Designing a minibinder against a Cytophagales M23 peptidase domain

The site on this peptidase M23 domain-containing protein from Cytophagales posed a mixed chemical problem. An exposed strand edge offered backbone hydrogen bonds, while hydrophobic patches lay among acidic side chains, so a binder had to cover greasy surface without stranding charges. All structures and changes in binding described here were computed, not measured.

Target sequence: MSLITTLQSYSSFSPVISADRPFRKLDFTAGNTDLPALDLTDTTAFSDYVFGKMLDNGRYVGVGGYNEHRVIYRRSAHFGDYAAEGRCIHLGVDIWAEAHTPVCNPLPGVVQSIAFNDNFGDYGPTIILRHELDEFVFHTLYGHLTLASLEHIFVGQEIGAGEPFTAIGDYPENGNWPPHLHFQLITELSGYHGDYPGVASLTDRQTYLENCPDPNLILRIGALDFGS

Starting binder: MTLLEKLHASRSGSDMPGLPELRRFHVEILRKHGVPNIDEGGRRVILTDPRDFEPFRRAVREMVALVEEFQAARRAQ

Predicted structure:
């Protein structure tokens, strides 16, 4: 039994985000022809585009991005500014919803690390949980959180399944992004604490995808395509 | 002058301070409370040592207050 097949067969995950609206898959690839006309460094304008146009004035919760070759990372030098080696492959799933939307633990876990990654385009407030399921250890990373979440949480804290433990943050403290959760599944942290690459270069894509399985194994959001 | 008063004084025209001004005050608050492991740019704070938790929590409480003031002023525009 592998970690992947164990996650596929597990039926007791709690929702990470409880949506009262349908999910809509968002497209941040070069195929989205709206993006060249936007100043993505203007976070207010970027937020208005996402929530106004892409999400039909908030009628949907936005989702997507695992293994997506995105063009939006050119908004920040944080992701690198060299051509073929710039980071562009998203390693998590983003869930786009209003700031302060509660974020819940999908299965029992322990706070492994906490960080405030306070740079334009970075994660902002970040929490990493450690989980055990059967013989497997893995991690979930939650980025772009409220800064207030870091006030009361601590390393070693046990978080129950379904327990709200953080919330979606707002710009500028969330790394200066439109409100969303970055949710990432990570097998081995390899010495990282409070951080892990959320975006890979084309060169490193395969290596990171092997260590960062599809978060929809846990999220179980029907609007997302697992790929076959 | 409190850090909040400094933040307000750094505004340009009728707008609230930009992200660089707010971030500068976050770094000042972290240093004020003795939070270690701040890189040179204040880019990242990592909490692995239990002795750092309470200083960080005090800093976060003050930073949250500044952010709430910033957001409230932005909404009032």
């Amino acid at each position: 039994m592998s970690l992947i097949t164990t996650l596929q067969s597990y039926s007791s995950f709690s929702p990470v985000i409880s949506a009262d609206r349908p999910f809509r898959k968002l497209d941040f690839t070069a195929g989205n022809t709206d993006l060249p006309a936007l100043d993505l460094t203007d976070t207010t304008a970027f937020s208005d585009y996402v929530f106004g146009k892409m999400l039909d004035n908030g009628r949907y919760v936005g989702v997507g991005g695992y293994n997506e070759h995105r063009v939006i990372y050119r908004r920040s030098a944080h992701f690198g500014d060299y051509a073929a080696e710039g980071r562009c492959i998203h390693l998590g799933v983003d869930i786009w919803a209003e700031a302060h939307t509660p974020v819940c633990n999908p299965l029992p876990g322990v706070v492994q690390s906490i960080a405030f990654n306070d740079n334009f385009g970075d994660y902002g407030p970040t929490i990493i949980l450690r989980h055990e399921l059967d013989e497997f250890v893995f991690h979930t990373l939650y980025g772009h959180l409220t800064l207030a979440s870091l006030e009361h949480i601590f390393v070693g804290q046990e978080i129950g399944a379904g327990e709200p433990f953080t919330a979606i943050g707002d710009y500028p403290e969330n790394g200066n992004w439109p409100p969303h959760l970055h949710f990432q599944l990570i097998t081995e942290l390899s010495g990282y604490h409070g951080d892990y690459p959320g975006v890979a270069s084309l060169t490193d894509r395969q290596t990171y995808l092997e260590n960062c399985p599809d978060p929809n194994l846990i999220l179980r959001i029907g609007a997302l395509d697992f790929g076959s | 002058m409190t850090l909040l008063e400094k933040l307000h004084a750094s505004r340009s025209g009728s707008d609230m301070p930009g992200l660089p001004e707010l971030r500068r005050f976050h770094v000042e608050i972290l240093r004020k409370h003795g939070v270690p492991n701040i890189d040179e740019g204040g880019r990242r704070v990592i909490l692995t040592d239990p002795r750092d938790f309470e200083p960080f929590r005090r800093a976060v409480r003050e930073m949250v207050a500044l952010v709430e003031e910033f957001q409230a002023a932005r909404r009032a525009q």

The binder presented its second and third helices and a short strand between them. Below, mutated residues are always the binder's, and the partners they touch are the target's.

Trial 1. Arginine 23 to glutamate, in the second helix, came with phenylalanine 53 to leucine, arginine 57 to lysine and glutamine 71 to valine, in the third. Arg23 had hydrogen-bonded to Asp118 and Asn119, Phe53 had touched Val155, and Arg57 and Gln71 had bonded to the backbones of Ile153 and Tyr171, respectively. The variant was predicted to bind worse than the start. Leu53 reached Phe154, but those hydrogen bonds were gone and Glu23 lay near Asp118, where like charges probably added to the cost.

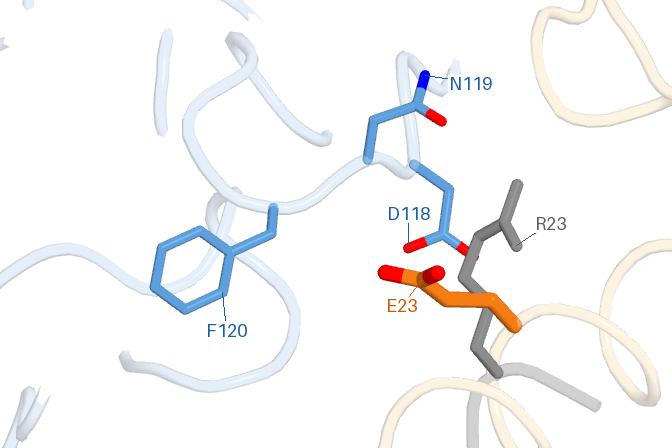
Arginine 23 to glutamate near target Asp118, Asn119 and Phe120, with the old side chain gray, the new one orange and target residues blue. Throughout, dashed lines are the polar contacts of just the one model drawn; a bond that most other predictions lack is treated as absent in the text.

Trial 2. The starting design next received arginine 23 to lysine, isoleucine 46 to leucine, leucine 47 to lysine and arginine 74 to lysine. Arg23 had engaged Asp118, and Arg74 had formed a salt bridge with Asp170. On the strand, Ile46 had rested against His193 and Leu47 against Ile114. A large loss was predicted, with no reliable docking. Lysine keeps arginine's charge but not its hydrogen-bonding geometry, although no one mutation could be blamed.

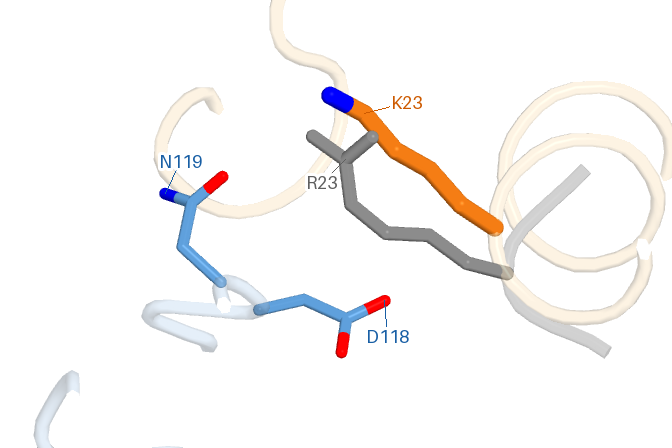
Arginine 23 to lysine near target Asp118 and Asn119, with the variant laid onto the earlier pose.

Trial 3. Valine 45 to arginine altered a strand residue that paired, backbone to backbone, with Phe116. This was expected to reduce affinity, and the binder could not be placed with confidence. Valine favors strand geometry, and a long, charged replacement may have unsettled the pairing.

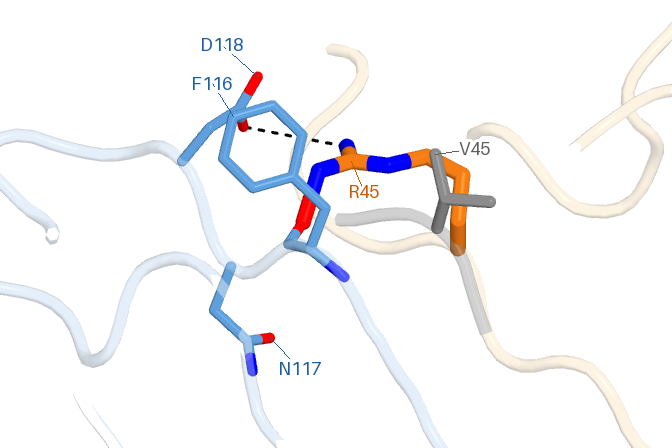
Valine 45 to arginine beside target Phe116, Asn117 and Asp118.

Trial 4. Phenylalanine 53 to methionine replaced the third-helix ring that lay against Val155. The result was a large predicted gain, and this became the best design so far. Met53 contacted both Ile114 and Phe154, suggesting that a flexible, unbranched chain fitted this hydrophobic patch better than a rigid ring. Leucine in trial 1 had reached only Phe154.

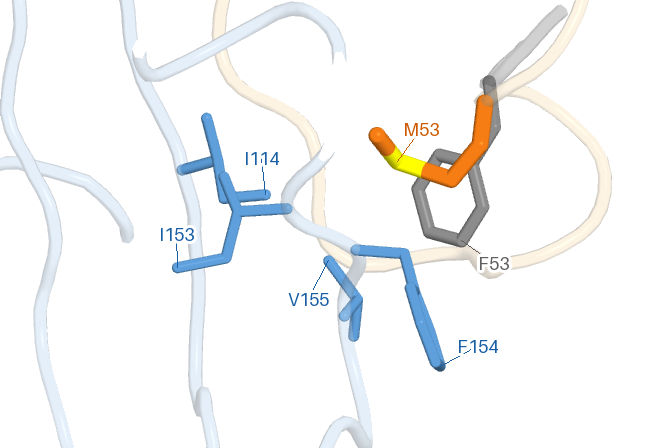
Phenylalanine 53 to methionine among target Ile114, Ile153, Phe154 and Val155.

Trial 5. The Met53 design received histidine 26 to lysine, isoleucine 46 to threonine, leucine 47 to glutamate and phenylalanine 56 to tyrosine. The old residues had touched Phe116, His193, Ile114 and Leu150, respectively. Predicted binding was far worse. Lys26 made a salt bridge with Asp118 and Tyr56 bonded to the Leu150 backbone, but Thr46 left His193, Glu47 lost the pairing with Ile114, and binder Arg43 lost its own with Asp118. Loosening the strand apparently outweighed the added polar bonds.

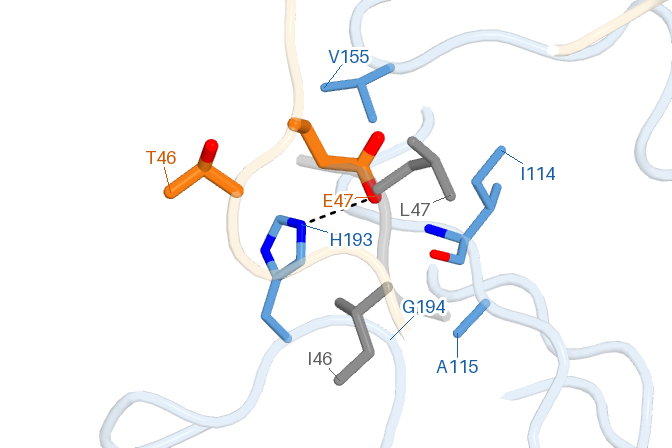
Leucine 47 to glutamate and isoleucine 46 to threonine near target Ile114, Val155 and His193.

Trial 6. Serine 12 to valine and serine 14 to alanine, at positions with little or no target contact, accompanied leucine 19 to aspartate and threonine 48 to valine. Leu19 had packed against Pro172, and Thr48 against His193. The combination was expected to reduce affinity greatly. The binder shifted, Asp19 lay against Phe120, and binder Arg43 lost its backbone bond to Asp118. A carboxylate on a hydrophobic patch was a plausible cause.

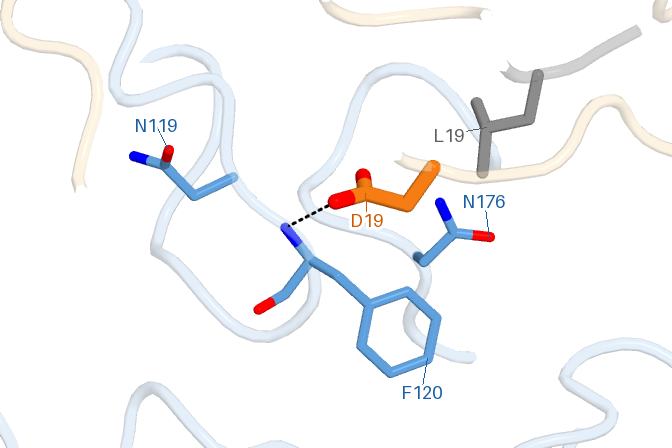
Leucine 19 to aspartate near target Asn119, Phe120 and Asn176, with the old binder laid onto the new pose.

Trial 7. Arginine 43 to methionine changed the loop residue that bonded to Asp118 and Asn119. With it came phenylalanine 56 to isoleucine, phenylalanine 70 to leucine and glutamine 71 to valine, whose partners had been Leu150, Pro172 and the Tyr171 backbone. The variant was predicted to bind far worse and had no dependable pose. Removing two rings and two polar side chains together probably weakened too many anchors.

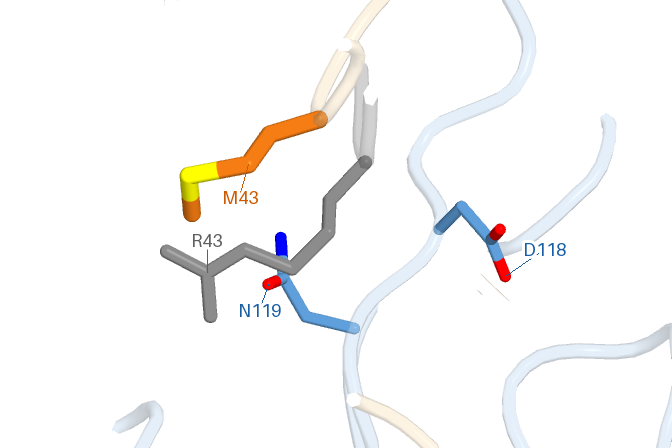
Arginine 43 to methionine beside target Asp118 and Asn119.

Trial 8. Serine 10 to alanine and glutamate 68 to arginine, neither in steady contact, joined valine 64 to alanine and phenylalanine 70 to tyrosine. Val64 had touched Leu147 and Ala148, and Phe70 had touched Pro172. A gain was predicted, and all four were carried forward in the best design so far. Ala64 and Tyr70 kept those partners, while binder Leu22 reached Pro172, binder Val67 reached Glu173, and binder Arg74 regained its salt bridge with Asp170. The helix may have settled more favorably, or the added positive charge may have suited the acidic surface, but no mutation could be credited alone.

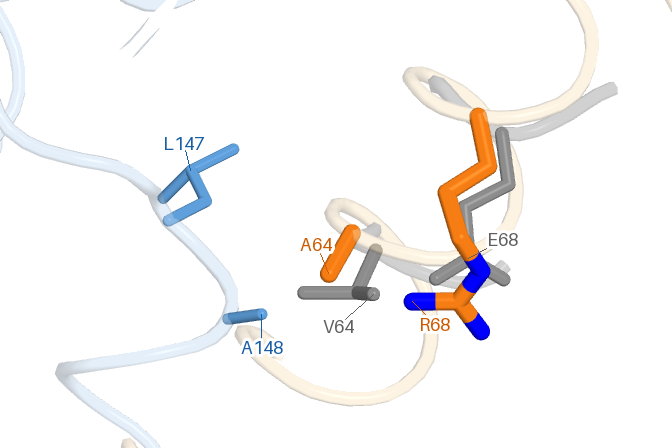
Valine 64 to alanine and glutamate 68 to arginine, with target Leu147 and Ala148.

Trial 9. This design then took leucine 19 to tryptophan, glutamate 40 to asparagine, leucine 47 to isoleucine and alanine 64 to leucine. Glu40 had no steady partner, while the others had met Pro172, the Ile114 backbone, and Leu147 and Ala148, respectively. The outcome was a predicted loss. Yet Trp19 spread across Asp118, Asn119, Phe120 and Pro172, and Ile47 and Leu64 kept their partners. The contacts did not explain the result, though crowding was possible.

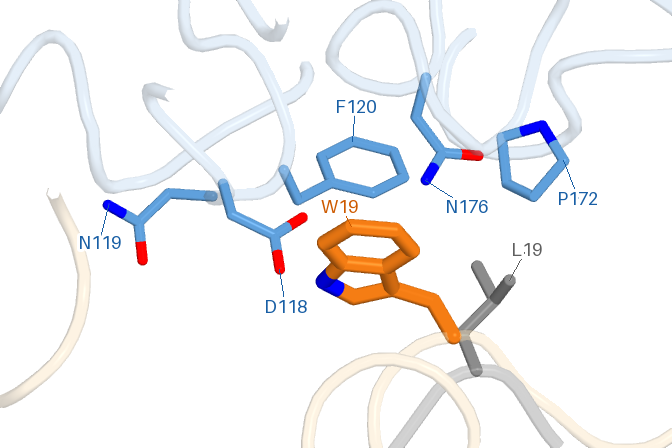
Leucine 19 to tryptophan among target Asp118, Asn119, Phe120 and Pro172.

Trial 10. Valine 60 to histidine changed a third-helix residue nestled against Leu147, Leu150 and Glu151. On its own, it was expected to reduce affinity sharply, and no credible pose emerged. A larger, polar ring probably could not fit where the two helices met.

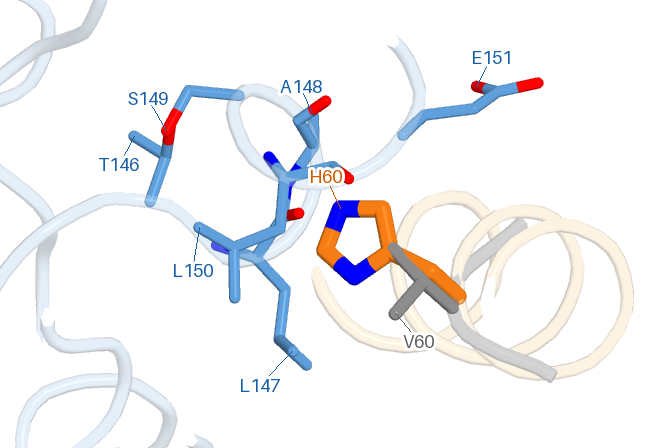
Valine 60 to histidine near target Leu147, Leu150 and Glu151, with the variant laid onto the earlier pose.

Trial 11. The mutations were isoleucine 46 to leucine, proline 50 to isoleucine, methionine 63 to leucine and arginine 74 to leucine. Ile46 had contacted His193, Pro50 had grazed Val155, Met63 had spanned Phe116 and Leu147, and Arg74 had bonded to Asp170 and Tyr171. Binding was predicted to be much worse. Leu46 only brushed the target, Ile50 lost contact, Leu63 missed Phe116, and Leu74 still touched Tyr171 but made neither polar bond. These losses probably added up.

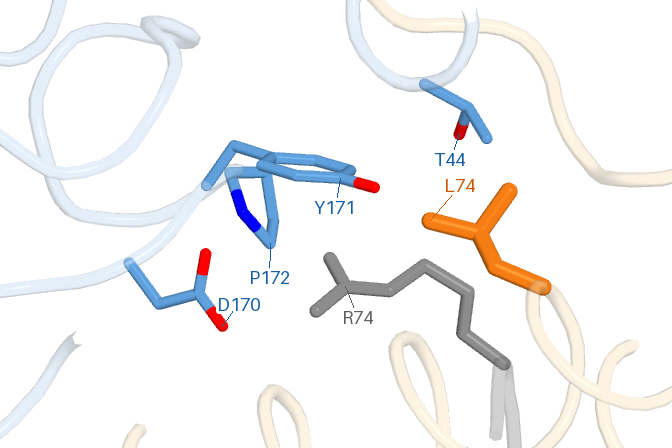
Arginine 74 to leucine beside target Asp170, Tyr171 and Pro172.

Trial 12. Glutamate 69 to valine altered a third-helix position with no steady partner. Predicted binding was essentially unchanged, and the mutation was not kept. Val69 also stayed clear of the target, which likely explained the indifference.

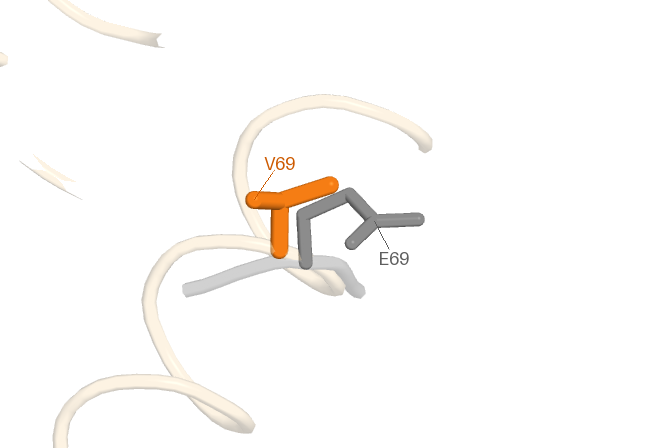
Glutamate 69 to valine, with no target residue close enough to be drawn.

Trial 13. Leucine 19 to isoleucine reshaped the side chain lying against Pro172. It made no appreciable difference to predicted affinity, and leucine stayed. Ile19 kept the contact, suggesting that either medium-sized aliphatic residue would serve.

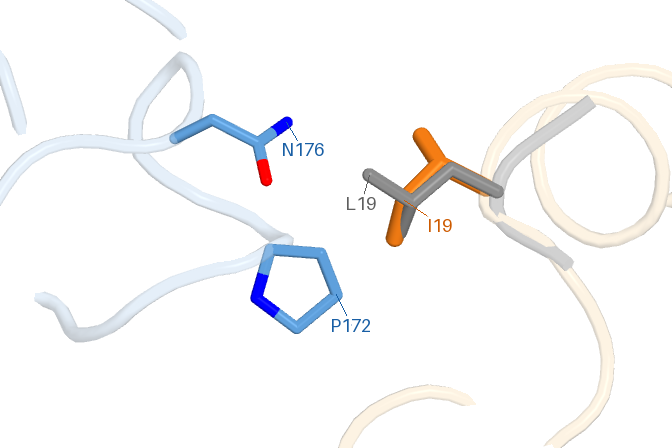
Leucine 19 to isoleucine near target Pro172 and Asn176.

Trial 14. Arginine 23 to asparagine, threonine 48 to glutamine, tyrosine 70 to isoleucine and glutamine 71 to tryptophan were combined. Arg23 by now only skimmed Asp118 and Phe120, while the others met His193, Pro172 and the Tyr171 backbone, respectively. A large predicted loss followed, and the binding mode was uncertain. As in trial 7, losing both the ring at 70 and the glutamine at 71 may have released the helix end.

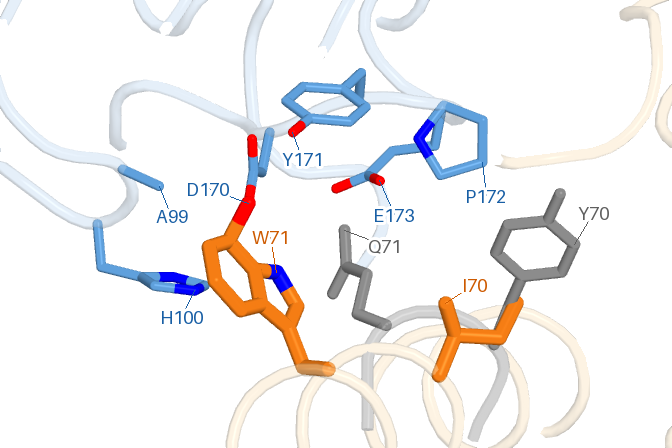
Glutamine 71 to tryptophan and tyrosine 70 to isoleucine near target Asp170, Tyr171, Pro172 and Glu173.

Trial 15. Arginine 44 to histidine and isoleucine 46 to lysine, on the strand, came with phenylalanine 56 to leucine and arginine 74 to glutamate. Arg44 had bonded to Asn117, Asp122 and Asp195, and Arg74 to Asp170 and Tyr171. Ile46 had covered His193, and Phe56 had covered Leu150. The variant was predicted to bind far worse, with no trustworthy placement. Removing both arginines from their acidic partners, and reversing one charge, was a likely contributor.

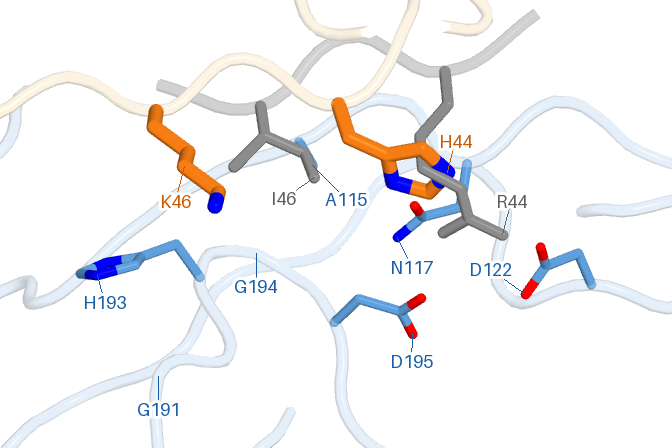
Arginine 44 to histidine and isoleucine 46 to lysine near target Asn117, Asp122, His193 and Asp195.

Trial 16. Leucine 19 to histidine and arginine 74 to histidine altered the contacts with Pro172 and with Asp170 and Tyr171. Glutamate 40 to methionine and arginine 68 to lysine changed positions without steady partners. The set was expected to reduce affinity greatly. None of the new residues held a steady contact, so the binder had probably lost two grips on the same target loop.

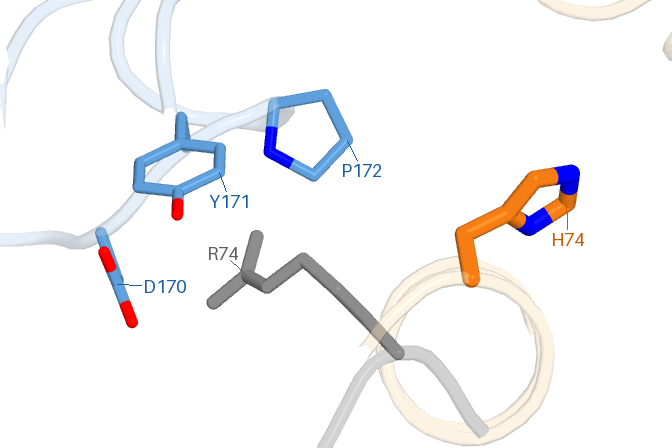
Arginine 74 to histidine beside target Asp170, Tyr171 and Pro172.

The best design overall came from trial 8. It carried Met53, Ala10, Ala64, Arg68 and Tyr70, had a confidently modelled interface, and was predicted to bind far better than the start.

Final binder: MTLLEKLHAARSGSDMPGLPELRRFHVEILRKHGVPNIDEGGRRVILTDPRDMEPFRRAVREMAALVREYQAARRAQ

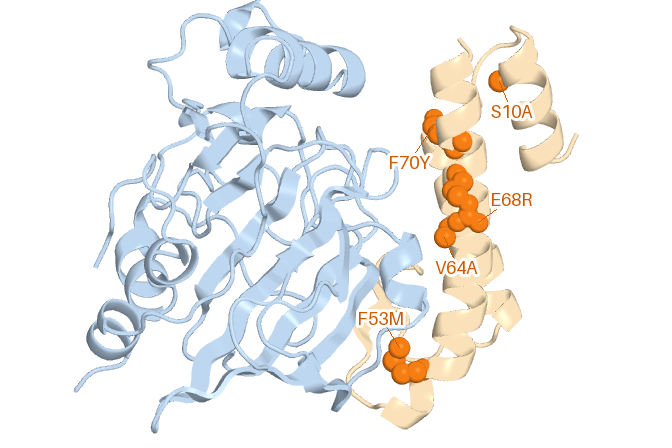
The final complex, with the target pale blue, the binder pale orange and side chains that differ from the start as orange spheres.

The predictions favored a binder whose residues 43, 45 and 47 paired with the backbone of target Asp118, Phe116 and Ile114, with binder Ile46 covering target His193. Single mutations gave the firmest guidance: flexible methionine at binder position 53, valine rather than histidine at 60 or arginine at 45, and leucine or isoleucine at 19. Combined mutations suggested, less firmly, keeping aromatic rings at 56 and 70, methionine at 63, glutamine at 71, and arginines at 44 and 74 facing the target's aspartates. The predictions argued against charged residues on hydrophobic patches, acids facing acids, and extra contacts gained at the expense of strand pairing.